The problem at this site on the DUF3010 family protein of Rhizobium sp. MHM7A was to cover exposed hydrophobic side chains while satisfying the acids, bases and loop backbone around them. All structures and binding outcomes here were computed, and none was measured.

The target sequence: MINAEQGRARPCLFEELKMAILGVDLDSKTLRWVEVHSNGTSHEAGASGRIVLTGTRDAEAMKRFAKAFQDVLTEIGPTKIAIKEKAETGRMRAGAASLKMEGLALYLADIPVEFISGSKINKCQATHSRLKDAELEAFKAAVCAAT

The starting binder, a 94-residue minibinder: SVDDFDDAFEDLKEALENVDPKDEEELRKIYEKLKKLRKKLQKFGDENIDKDSSEAEEEAYRKIARQYRRLKRKFKRIVEKSAKKAEKEKKKNQ

In silico complex, binder last:
């Protein structure tokens, strides 16, 4: 986009600088994230992506994951992280990779982290036509944290 | 180097403390400073942080990145409050 040549770039400046919640879903060895802007009644997705933990007992893999997540936090600049809650015990407990990724996300966060229950996410009817199905859980987590 | 970031962060902190939120030209100058600092931070990370980096190098990168994020969040808050006030005043005048 050619923003610098026209005075109509002013909405683009403020749009890029909107406050954001980072929605996060941890599934198997993949962290999926969605940048969400909310005004309370409308929820818009911005950037989205995924980060893969390539080994659960590999320090190099942990360092690569940590740097990648830190870089997402730096690029997006969210004011809150909303993570889909994972069971830590019992029959439905999350796997080791998911819990290790959650721990790294908590360690790296310098902003509030809110955990959103699967029940609350399942009740969330927010949709977004541009998002892949795999990204909807992360999106819904952020929507739940915004309301 | 880390020292170069300290100077840039102090300059940006002072600009943020003194900016009039209605001064759109000064807000744009601050945003340009933030964008330059982001590029510098990315270059630092790309050049110094890999599988062979030391704990000291990784800690330095984390600290610098956190300082940048803190300042960016402060700027976003100022811009958002300014935009909300302008929209509210617009509705009152209608």
């Amino acid at each position: 986009m050619i923003n610098a040549e026209q005075g109509r770039a002013r909405p683009c400046l403020f749009e890029e600088l909107k406050m954001a919640i980072l929605g996060v879903d941890l599934d198997s060895k993949t962290l999926r994230w969605v940048e969400v802007h909310s005004n309370g009644t409308s929820h818009e997705a911005g950037a989205s992506g995924r980060i893969v933990l390539t080994g659960t007992r590999d320090a190099e893999a942990m360092k690569r994951f940590a740097k990648a997540f830190q870089d997402v936090l730096t690029e997006i600049g969210p004011t809150k992280i909303a993570i889909k809650e994972k069971a830590e015990t019992g029959r439905m407990r999350a796997g080791a990779a998911s819990l290790k990724m959650e721990g790294l996300a908590l360690y790296l966060a310098d902003i509030p982290v809110e955990f959103i229950s699967g029940s609350k996410i399942n009740k969330c009817q927010a949709t977004h036509s541009r998002l892949k199905d795999a990204e909807l859980e992360a999106f819904k987590a952020a929507v739940c944290a915004a309301t | 180097s880390v020292d170069d970031f300290d100077d840039a962060f102090e300059d940006l902190k002072e600009a943020l403390e003194n900016v009039d939120p209605k001064d759109e030209e000064e807000l744009r100058k601050i945003y340009e400073k933030l964008k330059k600092l982001r590029k510098k931070l990315q270059k630092f990370g790309d050049e110094n942080i890999d599988k062979d980096s030391s704990e000291a190098e990784e800690e330095a990168y984390r600290k610098i990145a956190r300082q940048y994020r803190r300042l960016k969040r402060k700027f976003k808050r100022i811009v958002e409050k300014s935009a909300k006030k302008a929209e509210k005043e617009k509705k009152k005048n209608q």

The binder met the target through its second and third helices and the loop between them. Each variant was made from, and compared with, the best design up to that point, called the working design.

The I49M/E58G/R73D mutant was predicted to bind far less avidly than the starting design, and could not be placed confidently on the target. Binder I49 had rested against target K67, while binder E58 and R73 had formed salt bridges with target K63 and D110. Removing those bridges and putting an acid near target D110 probably hurt, though the changes were not separated.

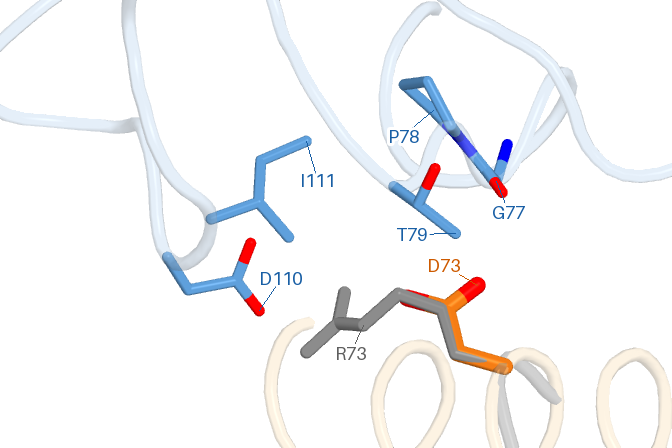
R73D overlaid on the earlier pose near target T79, D110 and I111, with the old side chain gray, the new one orange and target residues blue. Dashes in these pictures mark polar contacts in a single prediction; the description keeps to bonds found in a majority of the models.

The E24L/R70K/K72F variant showed greatly reduced predicted binding, with no reliable pose. Of these binder residues, only K72 had made a steady contact, a hydrogen bond to the backbone of target E75. The contacts did not establish a cause.

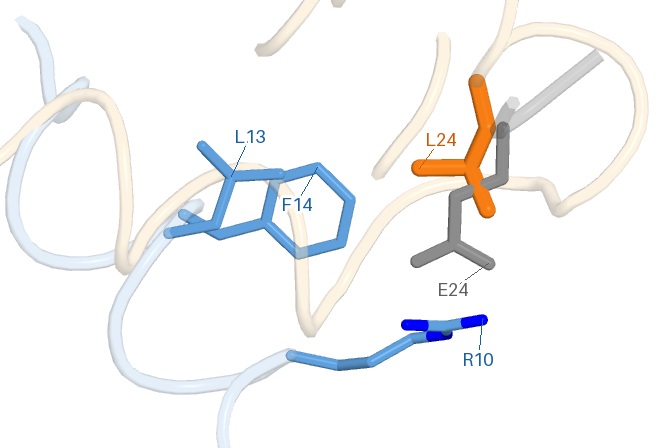
E24L overlaid on the earlier pose near target R10, L13 and F14.

For R28Y/R38K/A83K, the prediction was an improvement. On the second helix, binder R28 had packed only against target L13. Tyrosine also reached target I2, R10 and P11 and hydrogen-bonded to the P11 backbone, suggesting that a ring with a polar tip suited this loop. Binder K38 kept the salt bridge to target E75, and binder K83, on the third helix, added packing against target F14. Together they became the working design.

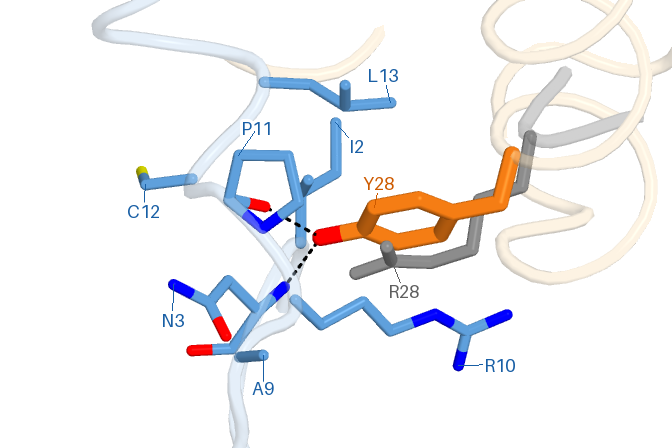
R28Y beside target I2, R10, P11 and L13.

In the Y28L/K72E/R73A variant, the binder's modelled hold was much weaker, and its placement uncertain. The changes removed the new ring, put an acid near target E75, and deleted the arginine that had bridged to target D110 and covered target T79 and I111. Any of these could have contributed.

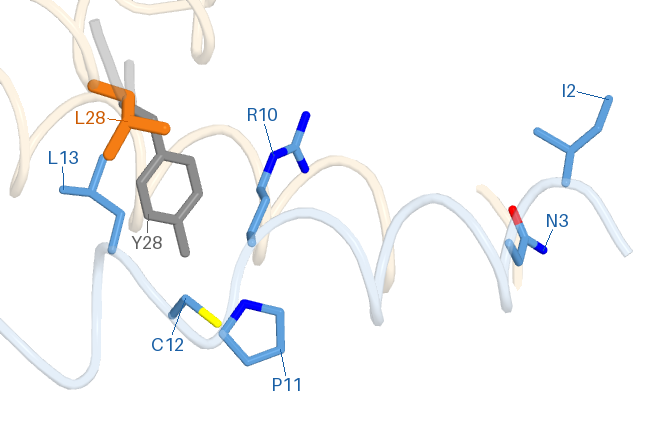
Y28L beside target R10, P11 and L13.

The E25D/K72F mutant was expected to bind more avidly, and was carried forward. The shorter acid at binder position 25 preserved a salt bridge to target R10. Binder F72 traded the lysine's backbone hydrogen bond for packing on target L17 and G77, and binder D46 gained a bridge to target K67. K72F had also been in a failed combination, so its company evidently mattered.

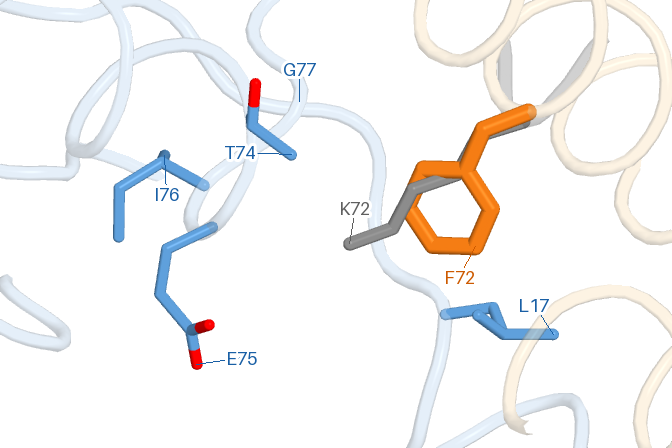
K72F beside target L17, E75 and G77.

The F72H/E80Q variant showed improved computed binding and became the working design. Binder H72 only grazed target L17, but position 80, previously without a steady contact, now hydrogen-bonded to the backbone of target F14 and L17 and packed on target M19. An amide can donate to backbone carbonyls where a carboxylate cannot, a plausible but unisolated source of the gain.

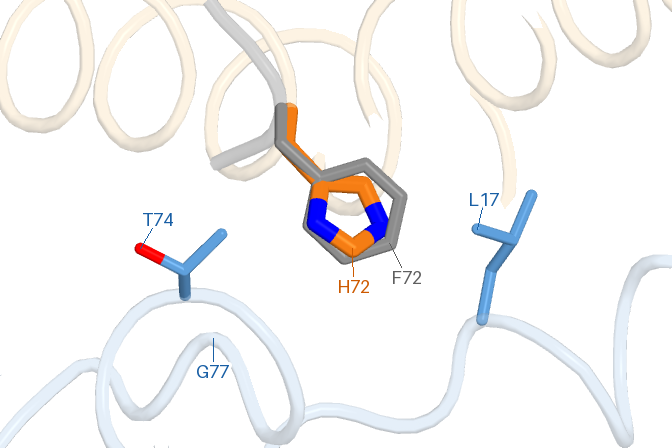
F72H beside target L17, T74 and G77.

E24L/R62F/H72F was a large predicted setback, yielding no trustworthy pose. Binder E24 and H72 had only brushed target R10 and L17, and binder R62 had packed on target Q70. These modest contacts did little to explain the loss.

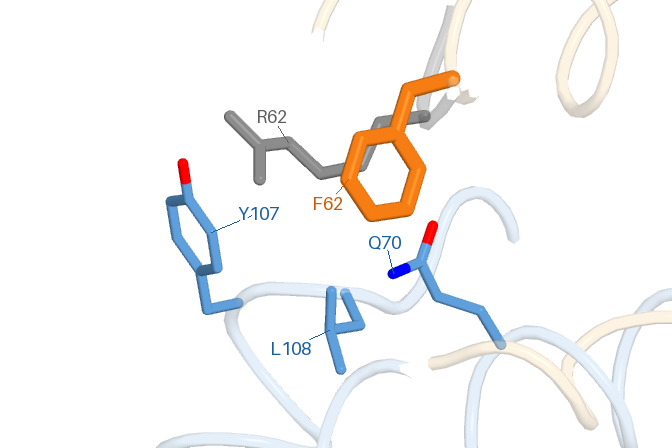
R62F overlaid on the earlier pose near target Q70, Y107 and L108.

In the Q42I/D50K variant, the predicted hold was about the same, so the working design stood. On the second helix, binder I42 packed on target T74 and E75, where glutamine had scarcely reached E75. In the loop, binder K50 came into light contact with target K63. The added packing brought no clear net benefit.

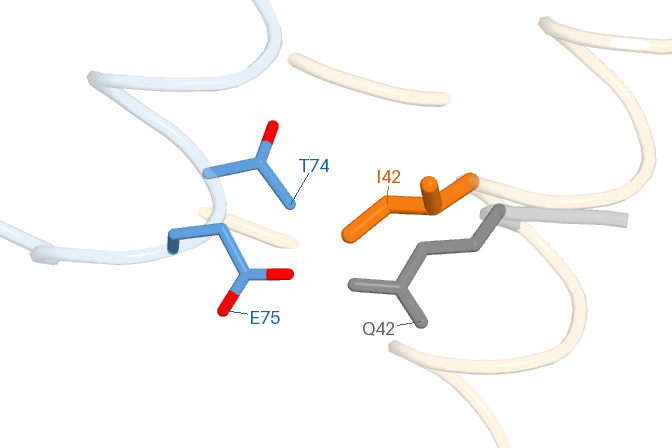
Q42I beside target T74 and E75.

The R62F/H72F mutant was predicted to bind far less avidly. Binder F62 spread beyond target Q70 to A66, K67 and L108, and binder F72 packed on target L17. Meanwhile, binder Y31 lost its packing on target P11 and E16, and binder K51 left target E60. The new rings may have made local contacts at the expense of fit elsewhere.

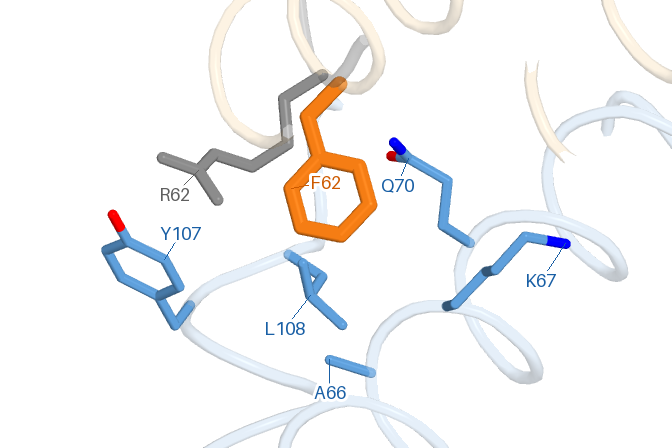
R62F beside target A66, K67, Q70 and L108.

The R62F/R69N variant showed sharply reduced modelled binding. Binder F62 again widened its packing. In the middle of the third helix, binder R69 had hydrogen-bonded to target T74 and the Q70 backbone, packed on target L73 and T74, and bridged to target D110. Asparagine merely skimmed these residues, probably because it lacked both reach and charge.

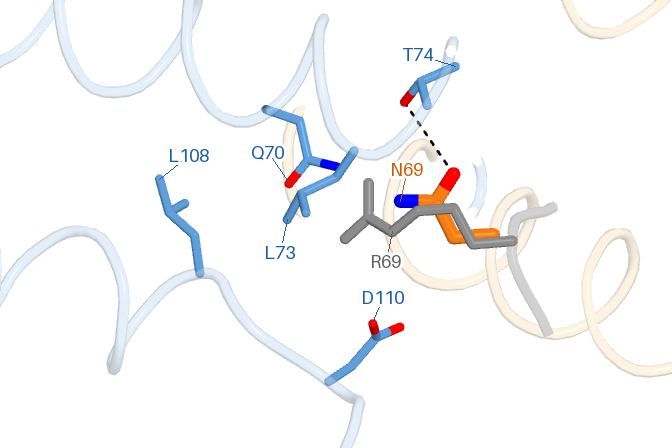
R69N beside target Q70, L73, T74 and D110.

For R69N/R77A, the forecast was a large setback, with no dependable pose. Binder R77 had only just reached target M19, so losing the R69 network around target T74 and D110 was the likelier cause.

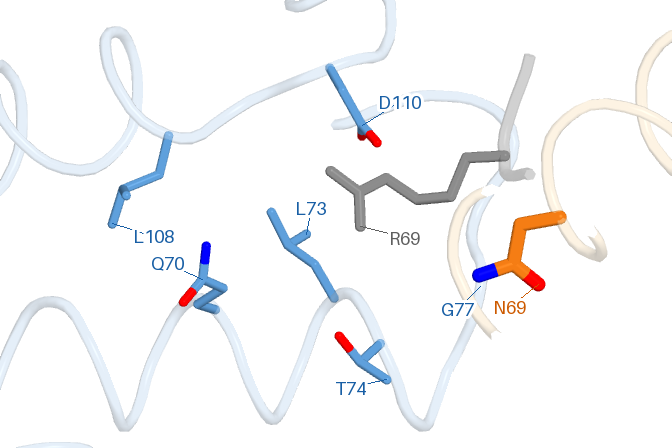
R69N near target Q70, T74 and D110.

In the G45R/K51Y/K83N variant, the computed hold was far weaker. Binder R45 bridged to target D71 but brought its positive charge close to target K67, which glycine had only skirted. Binder Y51 stayed on target E60 and added a backbone hydrogen bond with target K63, while binder N83 largely let go of target F14. The pose shifted, costing binder D25 its bridge to target R10 and binder Y28 its bond to target P11. Crowding or repulsion at position 45 may have contributed.

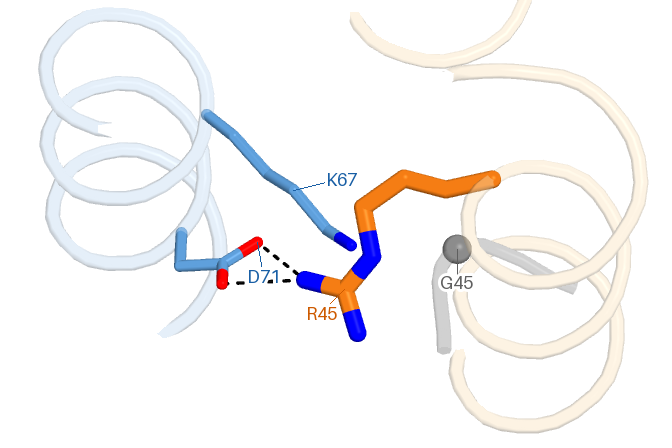
G45R beside target K67 and D71.

The D6Y/R69N mutant was expected to bind much less avidly, and its position on the target was unresolved. Binder D6, on the first helix, had no steady target contact. This again suggested that the lost R69 contacts mattered, although an effect on the binder's fold remained possible.

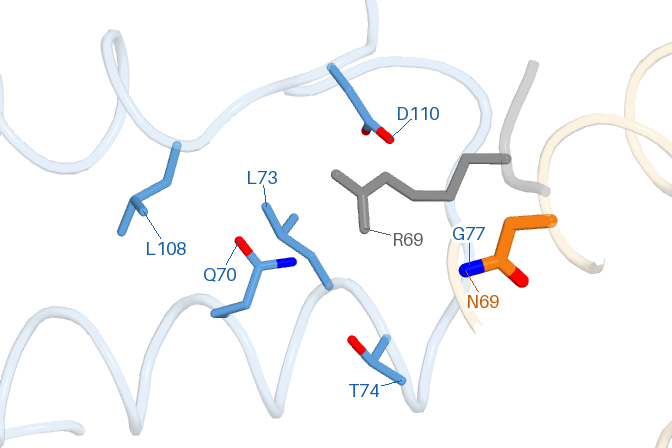
R69N near target L73, T74 and D110.

The I49G/E58I/V79A variant showed greatly reduced predicted binding. Binder G49 kept little contact with target K67, and binder I58 lost the bridge to target K63, though binder E55 formed one instead. Binder V79 had nestled among target L13, F14 and L17, where alanine appeared too small to fill the space.

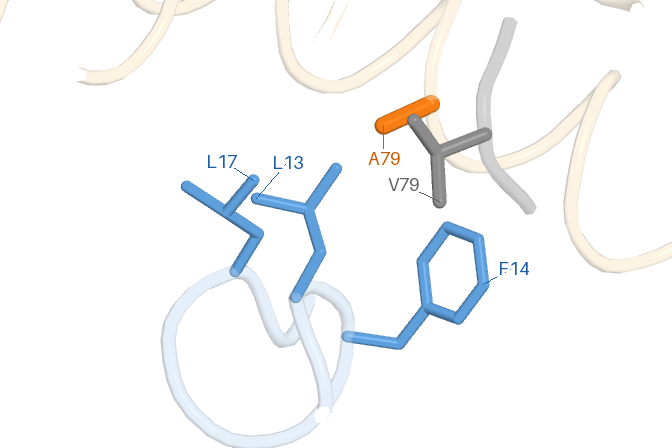
V79A beside target L13, F14 and L17.

R69N/H72F was a major setback in the calculations, with no convincing pose. It gave up binder R69's bonds to target Q70, T74 and D110, and restoring phenylalanine near target L17 did not compensate.

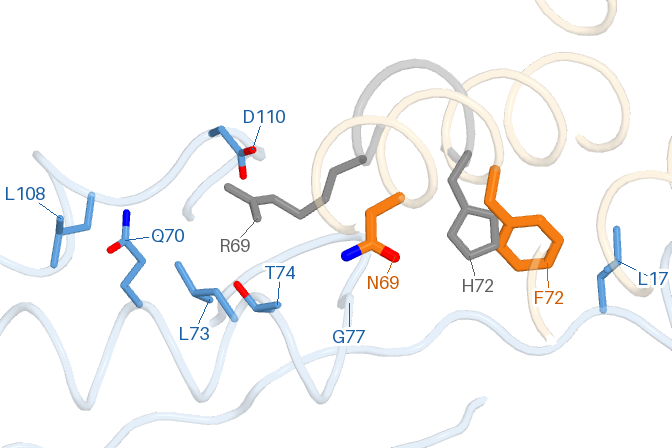
R69N and H72F near target L17, Q70, T74 and D110.

In the Y61F/H72F variant, the predicted hold was weaker. Without its hydroxyl, binder F61 lost the hydrogen bond to target D71 and instead packed on target K67 and Q70. Binder F72 regained target L17 and G77, but binder Y31 again lost packing on target P11 and E16. Either change might have been responsible. The decline was smaller than with R62F/H72F, suggesting that position 62 tolerated phenylalanine less well than position 61.

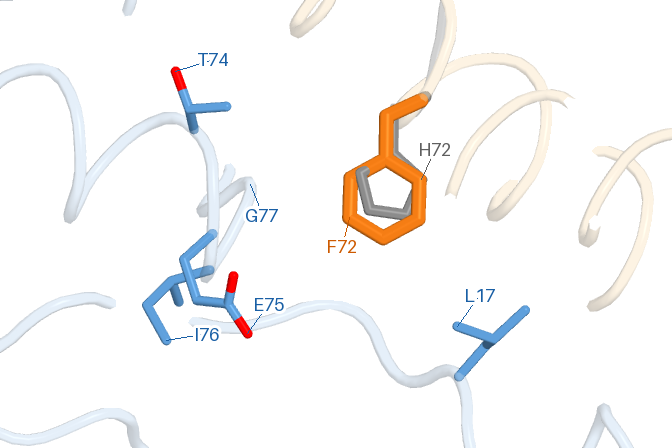
H72F beside target L17 and G77.

The G45I/R69T/Q80M mutant was predicted to bind far less avidly, and no pose could be assigned with confidence. It added bulk near target K67, shortened the side chain that had reached target D110, and removed the amide bonded to the backbone of target F14 and L17. The individual costs were unknown.

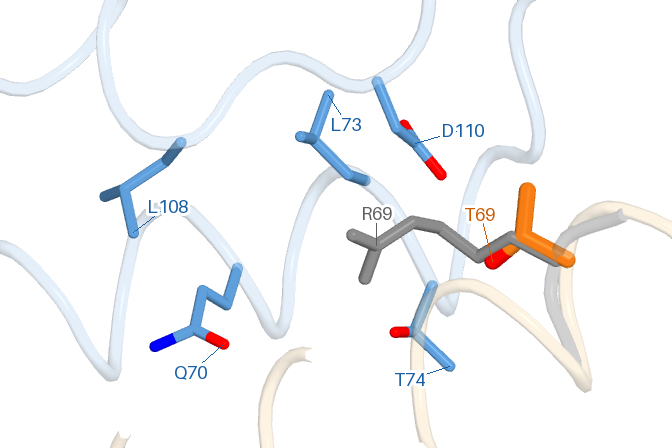
R69T overlaid on the earlier pose near target Q70, T74 and D110.

The best design overall was therefore the F72H/E80Q variant, carrying E25D/R28Y/R38K/K72H/E80Q/A83K relative to the start. It was predicted to bind far better than the starting design, with a confidently modelled interface.

Its sequence: SVDDFDDAFEDLKEALENVDPKDEDELYKIYEKLKKLKKKLQKFGDENIDKDSSEAEEEAYRKIARQYRRLHRKFKRIVQKSKKKAEKEKKKNQ

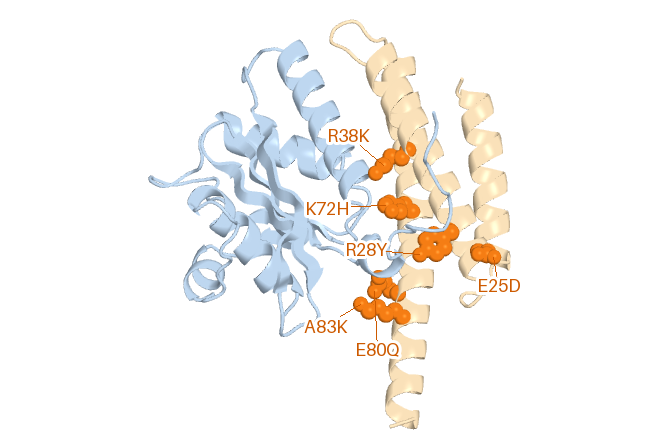
The final complex, with the target pale blue, the binder pale orange and side chains that differ from the start as orange spheres.

The predictions favored a binder that covered target P11, L13, F14 and L17, using tyrosines at 28 and 31, phenylalanine at 75, valine at 79 and the lysine stem at 83. They favored hydrogen-bond donors beside this patch, with binder Y28, K76 and Q80 engaging target backbone. Along the target's helix and adjoining loop, they favored long arginines at binder 69 and 73 for target D110, a hydroxyl at binder 61 for target D71, and a base at binder 38 for target E75. Acids at binder 25, 46 and 58 matched target R10, K67 and K63.

The predictions disfavored every variant that shortened binder R69 or R73, enlarged binder G45, or put phenylalanine at 62 or leucine at 24, although none of these changes was tested alone. Extra hydrophobic contact was not enough by itself, and the favored designs kept their charge pairs and hydrogen bonds around it.